Changing a minibinder against bleomycin resistance protein, step by step

The target is a bacterial bleomycin resistance protein.

Target sequence: MPEPILVPELAITDIATSLAFYLNKLGFRILYERPEEGFAYLERAGAELMLDQLHRTRSWVTGKMEKPFGRGINLQIKVSDVAAIREKVDDSDVFLEMETQWYAGDAVKYGVKQFIVQDPDGYLLRLQQSIGIRKLST

Starting binder sequence: GPRRFLRSMRMPFNVNGKPVDVLVDVYEDEDTGELEAEIELDASNLSDEELEGLVDEVAALVRRFARQ

All structures and binding outcomes here are computed predictions, and none has been measured.

Q: The starting binder is our first template. Its helix residue Arg64 rests against target Glu3 and forms salt bridges with target Glu3 and Glu48. Is the R64M variant predicted to bind more strongly?

A: No, it is predicted to bind more weakly. Met64 finds no lasting partner, although binder Arg7 now leans on target Arg34. Methionine is long but uncharged, so the lost salt bridges are a likely cause. The template stays.

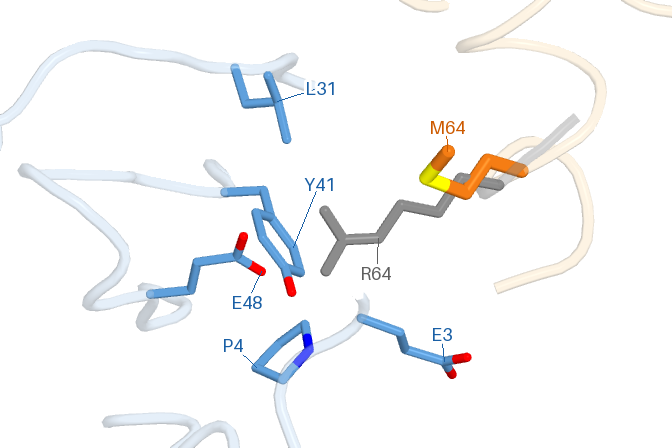
R64M near target Glu3 and Glu48, with the old side chain in gray, the new one in orange and target residues in blue. In every panel, a dashed line is a polar contact in that particular model; a bond that most other predictions lack is treated as absent in the text.

Q: Beside Arg64 on the binder's helix, Leu61 touches target Leu31, and Phe65 nestles against target Leu31, Tyr32 and Tyr41. What is the expected effect of L61A/R64Q/F65D?

A: It is expected to diminish binding greatly, and the binder can no longer be placed reliably. Removing hydrophobic bulk and positive charge while adding an acid probably suits this greasy, acid-edged patch poorly, but the individual effects cannot be separated.

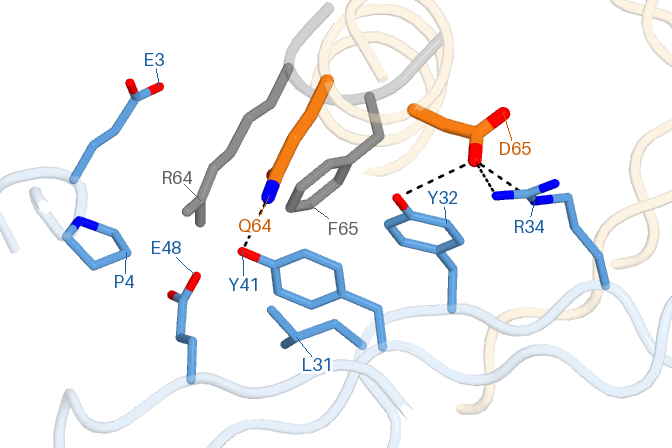
F65D and R64Q, shown with target Glu3, Leu31, Tyr32, Tyr41 and Glu48.

Q: Met9, on the binder's first strand, lies against target Tyr32. If we make M9E, do we lose predicted affinity?

A: Yes, predicted affinity falls. Glu9 still touches Tyr32 and adds a salt bridge to target Arg34. Binder Arg7 also meets Arg34 and binder Gln68 hydrogen-bonds to Tyr32, while binder Arg10 leaves target Pro35. These mostly attractive contacts do not explain the decline. Perhaps another acid is unwelcome near target Glu33 and Glu36.

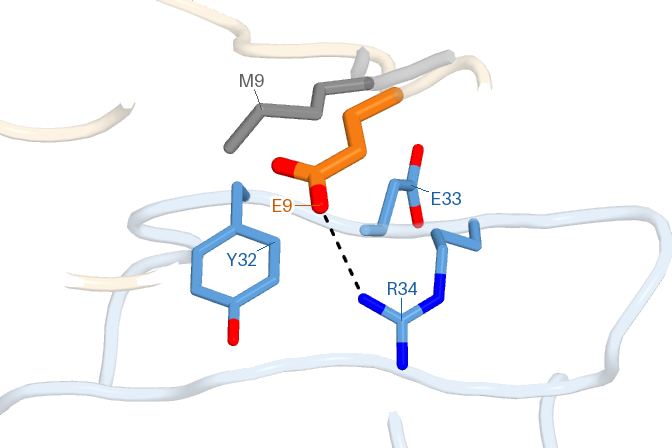
M9E beside target Tyr32, Glu33 and Arg34.

Q: Binder Arg10 pairs backbone to backbone with target Glu33, forms a salt bridge with it and touches target Pro35. Binder Met9 and Phe65 both contact target Tyr32. With M9A/R10G/F65W, is modelled binding increased, decreased or unchanged?

A: Modelled binding is sharply decreased, with no trustworthy arrangement of the complex. Glycine may loosen the strand, alanine may cover too little and tryptophan may crowd its site, though none is tested alone.

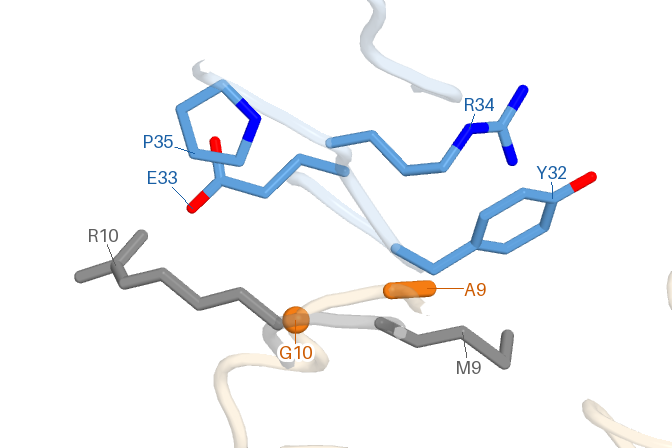
R10G and M9A with target Tyr32, Glu33, Arg34 and Pro35.

Q: Evaluate R10K, at the same strand position facing target Glu33 and Pro35: is the prediction a better binder, a worse binder or an equivalent one?

A: The prediction is a better binder, and R10K enters the template. Lys10 keeps the backbone hydrogen bond, the salt bridge and the packing. Both side chains offer a long stem and a positive tip, and the contacts do not reveal why lysine is preferred.

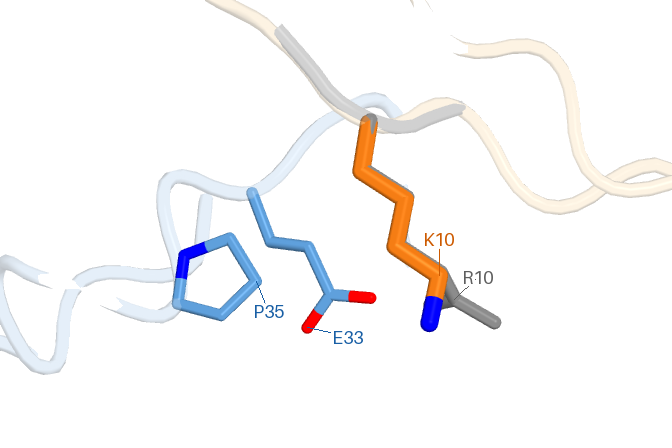
R10K next to target Glu33 and Pro35.

Q: On the binder's helix, Arg64 pairs with target Glu3 and Glu48. Would R64K be expected to mature affinity?

A: No, it erodes predicted affinity severely, so Arg64 stays. Lys64 retains the salt bridges and still touches Glu3, but binder Leu61 loses contact with target Leu31. The shorter side chain may need a shift of the helix to reach the acids. Positive charge alone appears insufficient here.

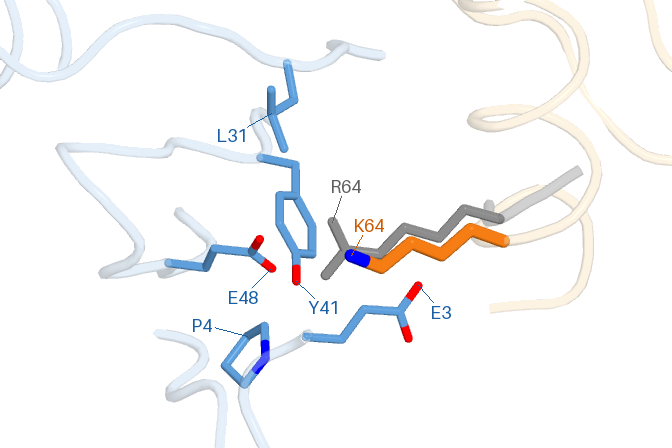
R64K with target Glu3, Leu31 and Glu48.

Q: Binder Pro12 sits on target Ile30, binder Met9 on target Tyr32, and binder Phe65 among target Leu31, Tyr32 and Tyr41. Is the M9W/P12H/F65Y variant predicted to bind more strongly?

A: No, it is predicted to bind far more weakly, and its position on the target becomes uncertain. Each change enlarges a residue that is already in contact, so crowding is plausible, though no single change can be blamed.

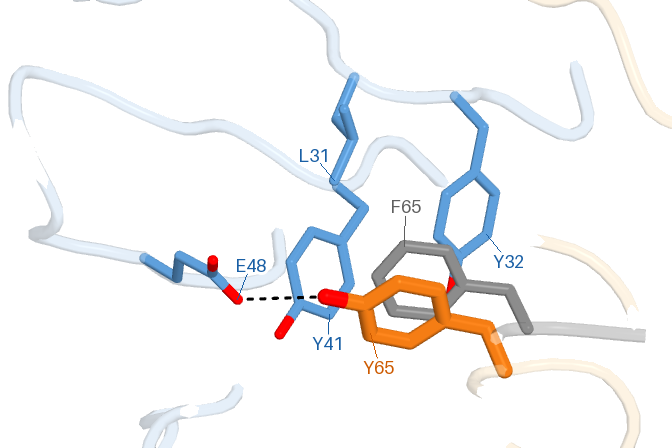
F65Y among target Leu31, Tyr32, Tyr41 and Glu48.

Q: On the binder's strand, Arg7 holds its positive charge near that of target Arg34. Binder Ser8 and the terminal Gln68 only graze that residue. What is the expected effect of R7N/S8Y/Q68H?

A: It is expected to enhance binding, and all three changes join Lys10 in the template. Asn7 hydrogen-bonds to Arg34, while Tyr8 lies against it and makes a backbone hydrogen bond to it. His68 hydrogen-bonds to target Tyr32 and touches target Tyr41, although binder Met11 slips off Tyr32. Relieved repulsion and added packing probably help, but the credit belongs to the group.

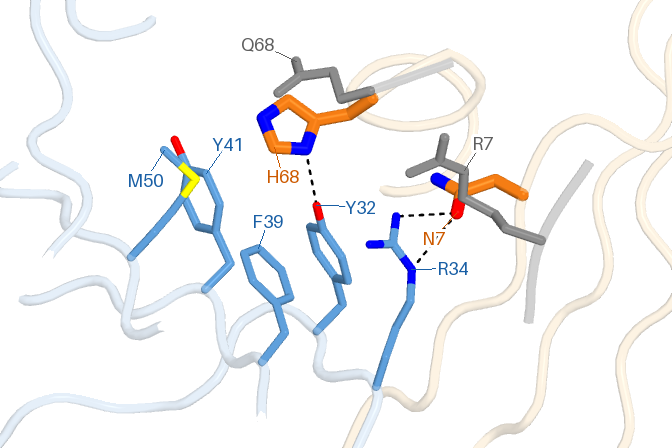
Q68H and R7N with target Tyr32, Arg34 and Tyr41.

Q: Binder Tyr8 now engages target Arg34, binder Arg64 holds target Glu3 and Glu48, and binder His68 meets target Tyr32 and Tyr41. If we make Y8S/R64E/H68Q, do we lose computed affinity?

A: Yes, computed affinity falls steeply, and no dependable complex emerges. Glu64 would present a negative charge to the target's acids, which suggests repulsion. Undoing two of the recent changes may add to the cost.

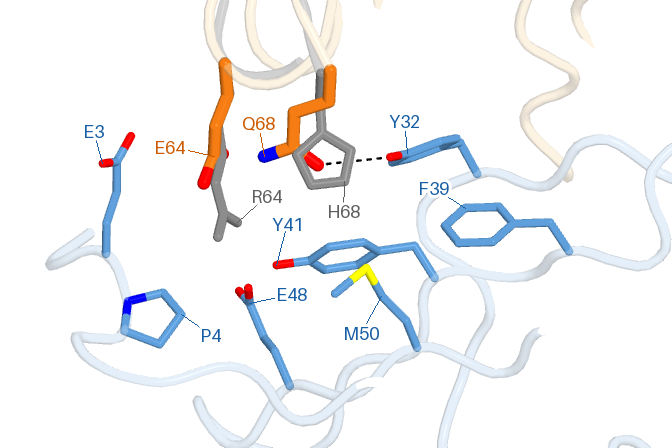
R64E and H68Q with target Glu3, Tyr32, Tyr41 and Glu48.

Q: Binder Met9 still rests on target Tyr32. How would you classify the predicted effect of M9K on binding: increased, decreased or unchanged?

A: Predicted binding is increased, and M9K is carried forward. Lys9 keeps the Tyr32 contact, despite bringing a like charge near target Arg34. Binder Met11 returns to Tyr32 and binder His68 gains a backbone hydrogen bond to Arg34, while binder Asn7 loses its bond there. Lysine's stem may stand in for methionine while its charge suits a broadly acidic stretch of the target, which would also fit the M9E result.

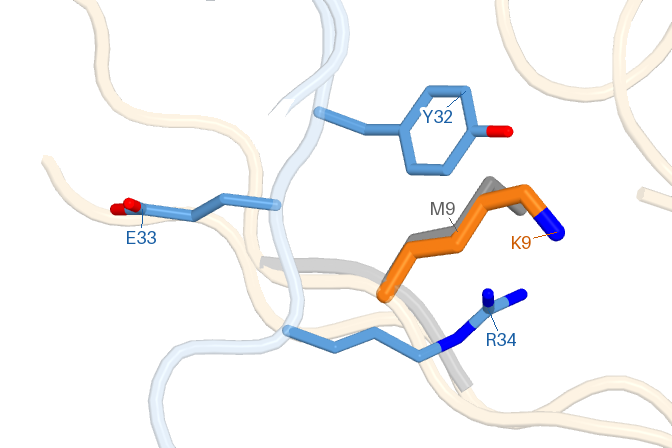
M9K beside target Tyr32, Glu33 and Arg34.

Q: On the binder's helix, Leu61 and Phe65 cover the patch around target Leu31, and Arg64 reaches target Glu3 and Glu48. Is L61F/R64Y/F65K modelled as a better, worse or equivalent binder?

A: It is modelled as a much worse binder, with no settled placement from which to read contacts. The combination puts a neutral ring by the acids and a charge on the hydrophobic patch, a likely mismatch at both sites.

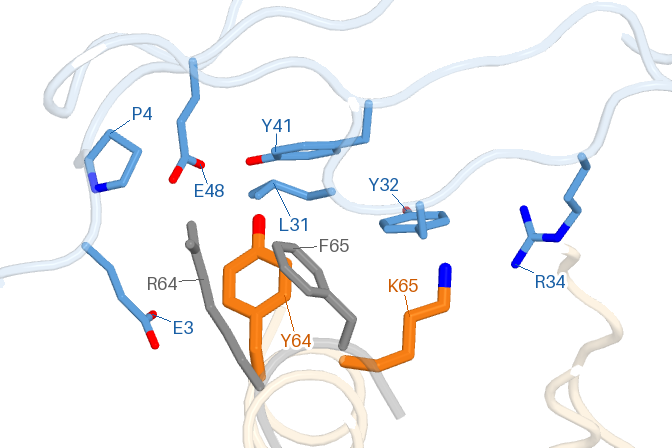
R64Y and F65K, laid onto the earlier design's pose, with target Glu3, Leu31, Tyr32, Tyr41 and Glu48.

Q: Binder Asn7 now only brushes target Arg34. Binder Tyr8 hydrogen-bonds to target Arg34 and Glu36, and binder Lys10 lies along target Glu33 and Pro35. Would N7R/Y8S/K10R count as affinity-maturing in the prediction?

A: No, restoring these starting residues erodes predicted affinity greatly. Arg7 presses its like charge against Arg34, and Ser8 hardly reaches the target. Arg10 keeps the backbone bond and forms a salt bridge with Glu33, but leaves Pro35. Binder His68 gains contacts with target Tyr32 and Phe39, and binder Lys9 no longer sits near Arg34. The losses along the strand seem to outweigh these gains.

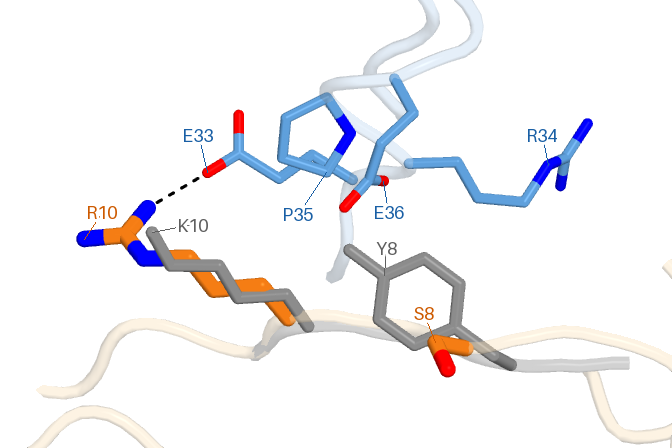
K10R and Y8S with target Glu33, Arg34, Pro35 and Glu36.

Q: Binder Tyr8 contacts target Arg34 and Glu36, binder Arg64 pairs with target Glu3 and Glu48, and binder Phe65 meets target Leu31, Tyr32 and Tyr41. Is Y8F/R64K/F65Y predicted to bind more strongly?

A: No, it is predicted to bind much more weakly, and no convincing complex forms. Each swap is chemically modest, but R64K is already costly alone and may be so again. The separate effects of removing a hydroxyl at position 8 and adding one at 65 remain unknown.

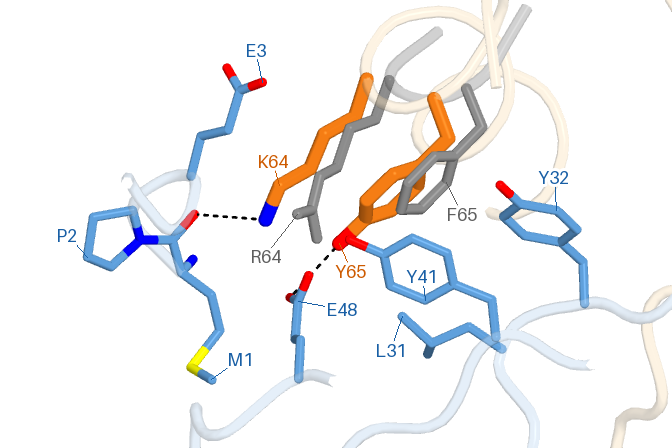
R64K and F65Y with target Glu3, Leu31, Tyr32, Tyr41 and Glu48.

Q: Leu61 reaches from the binder's helix to target Leu31. In short, what is the expected effect of L61P?

A: It is expected to diminish binding. Pro61 makes no consistent contact, though binder His68 settles against target Tyr32. Proline lacks leucine's reach and cannot donate a helical backbone hydrogen bond, so lost packing and a distorted helix are both plausible causes.

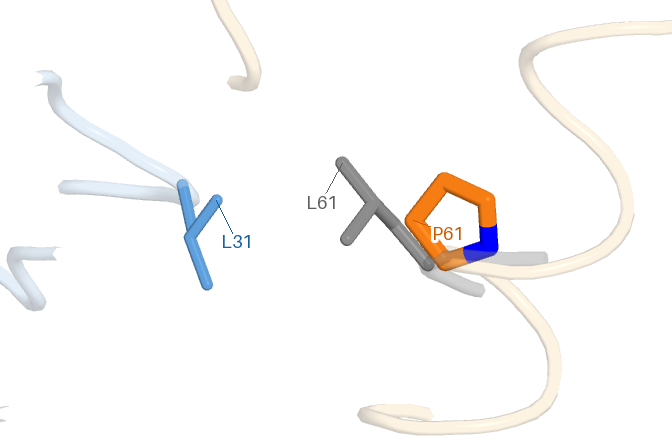
L61P opposite target Leu31.

Q: Binder Tyr8, Leu61 and Arg64 lie against target Arg34, Leu31 and Glu3, respectively. If we make Y8V/L61G/R64K, do we lose predicted affinity?

A: Yes, predicted affinity drops a long way, and the binding position is unresolved. R64K may again contribute. Valine also offers less surface than tyrosine, and glycine removes a hydrophobic side chain while tending to loosen helices.

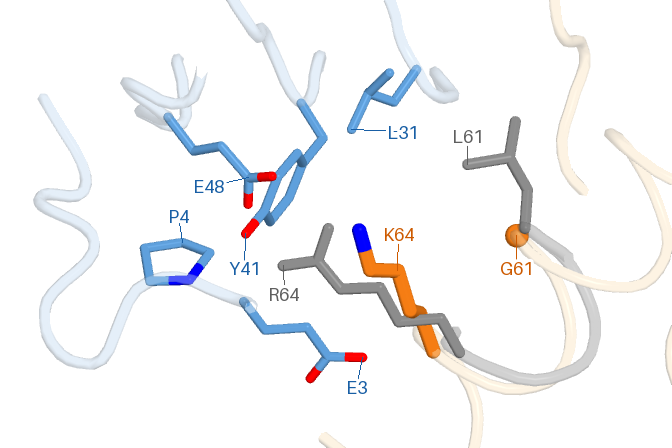
R64K and L61G, overlaid on the earlier design's pose, with target Glu3, Leu31 and Glu48.

Q: Binder Tyr8 lies along target Arg34, while binder Leu61 and Phe65 share target Leu31. Is computed binding increased, decreased or unchanged by Y8F/L61G/F65W?

A: Computed binding is greatly decreased, even with Arg64 intact, and the complex is too uncertain to inspect. A gap at position 61 beside a larger ring at 65 may spoil the helix's fit, but this step isolates none of its changes.

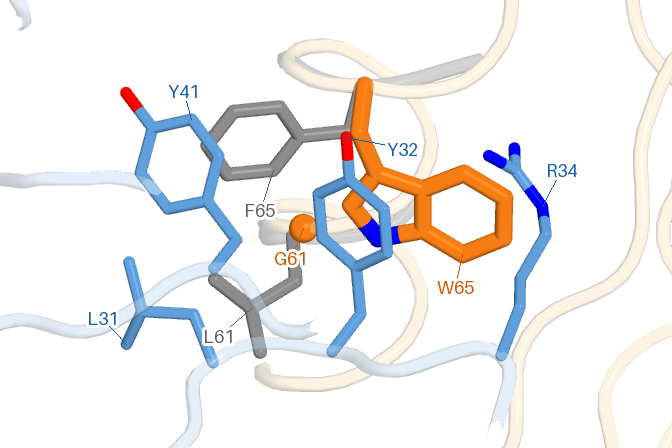
F65W and L61G, placed on the earlier design's pose, with target Leu31, Tyr32, Arg34 and Tyr41.

Q: Binder Lys9 touches target Tyr32 and sits near the positive target Arg34. Evaluate K9F: is it predicted to be a better, worse or equivalent binder?

A: It is predicted to be a worse binder, so Lys9 stays. Phe9 keeps the Tyr32 contact and removes the like charge, and binder Asn7 regains its hydrogen bond to Arg34. However, binder Tyr8 loses its bond to target Glu36, and binder His68 its backbone bond to Arg34. Position 9 may matter partly through how it lets other residues settle.

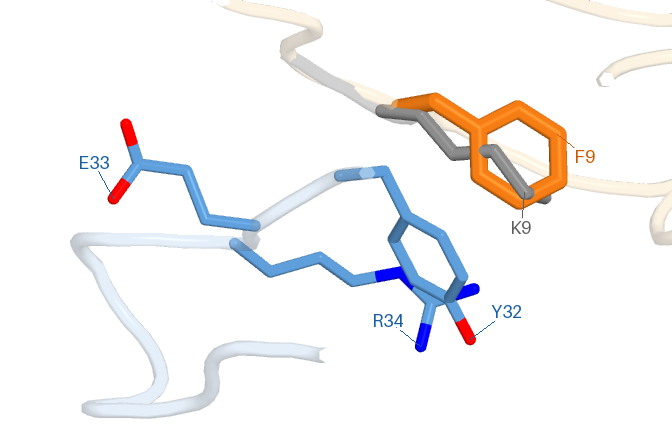
K9F beside target Tyr32, Glu33 and Arg34.

The best design overall carries R7N/S8Y/M9K/R10K/Q68H. It is predicted to bind far better than the starting binder, and its interface is modelled with confidence.

Final binder sequence: GPRRFLNYKKMPFNVNGKPVDVLVDVYEDEDTGELEAEIELDASNLSDEELEGLVDEVAALVRRFARH

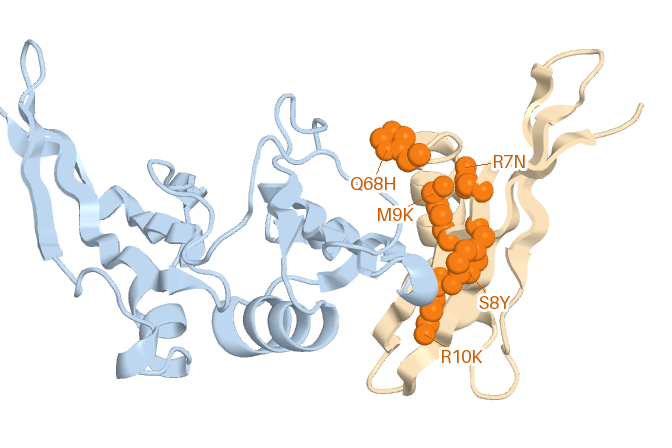
The whole final complex, with the target in pale blue, the binder in pale orange and the side chains that differ from the start as orange spheres.

The predictions favor a binder that meets this target with both a strand and a helix. On the strand, Lys10 pairs its backbone with target Glu33 and rests on target Pro35, while Tyr8 lies against target Arg34 and hydrogen-bonds to target Glu36. Position 9, on target Tyr32, does best with lysine among the residues tried. Binder Met11 and Pro12 add nonpolar contact with target Tyr32 and Ile30. A neutral Asn7 and a terminal His68 near target Arg34 are favored as a group with Tyr8.

On the helix, the predictions favor the original residues: an aliphatic Leu61 on target Leu31, an aromatic Phe65 among target Leu31, Tyr32 and Tyr41, and Arg64 facing target Glu3 and Glu48. The case for Phe65 rests on its contacts and on combined changes only. The predictions disfavor methionine or even lysine at 64, proline at 61, glutamate or phenylalanine at 9, and every tested combination that alters this helix face. They also caution against judging a change by its own salt bridges, since a side chain can keep or gain one while the design as a whole fares worse.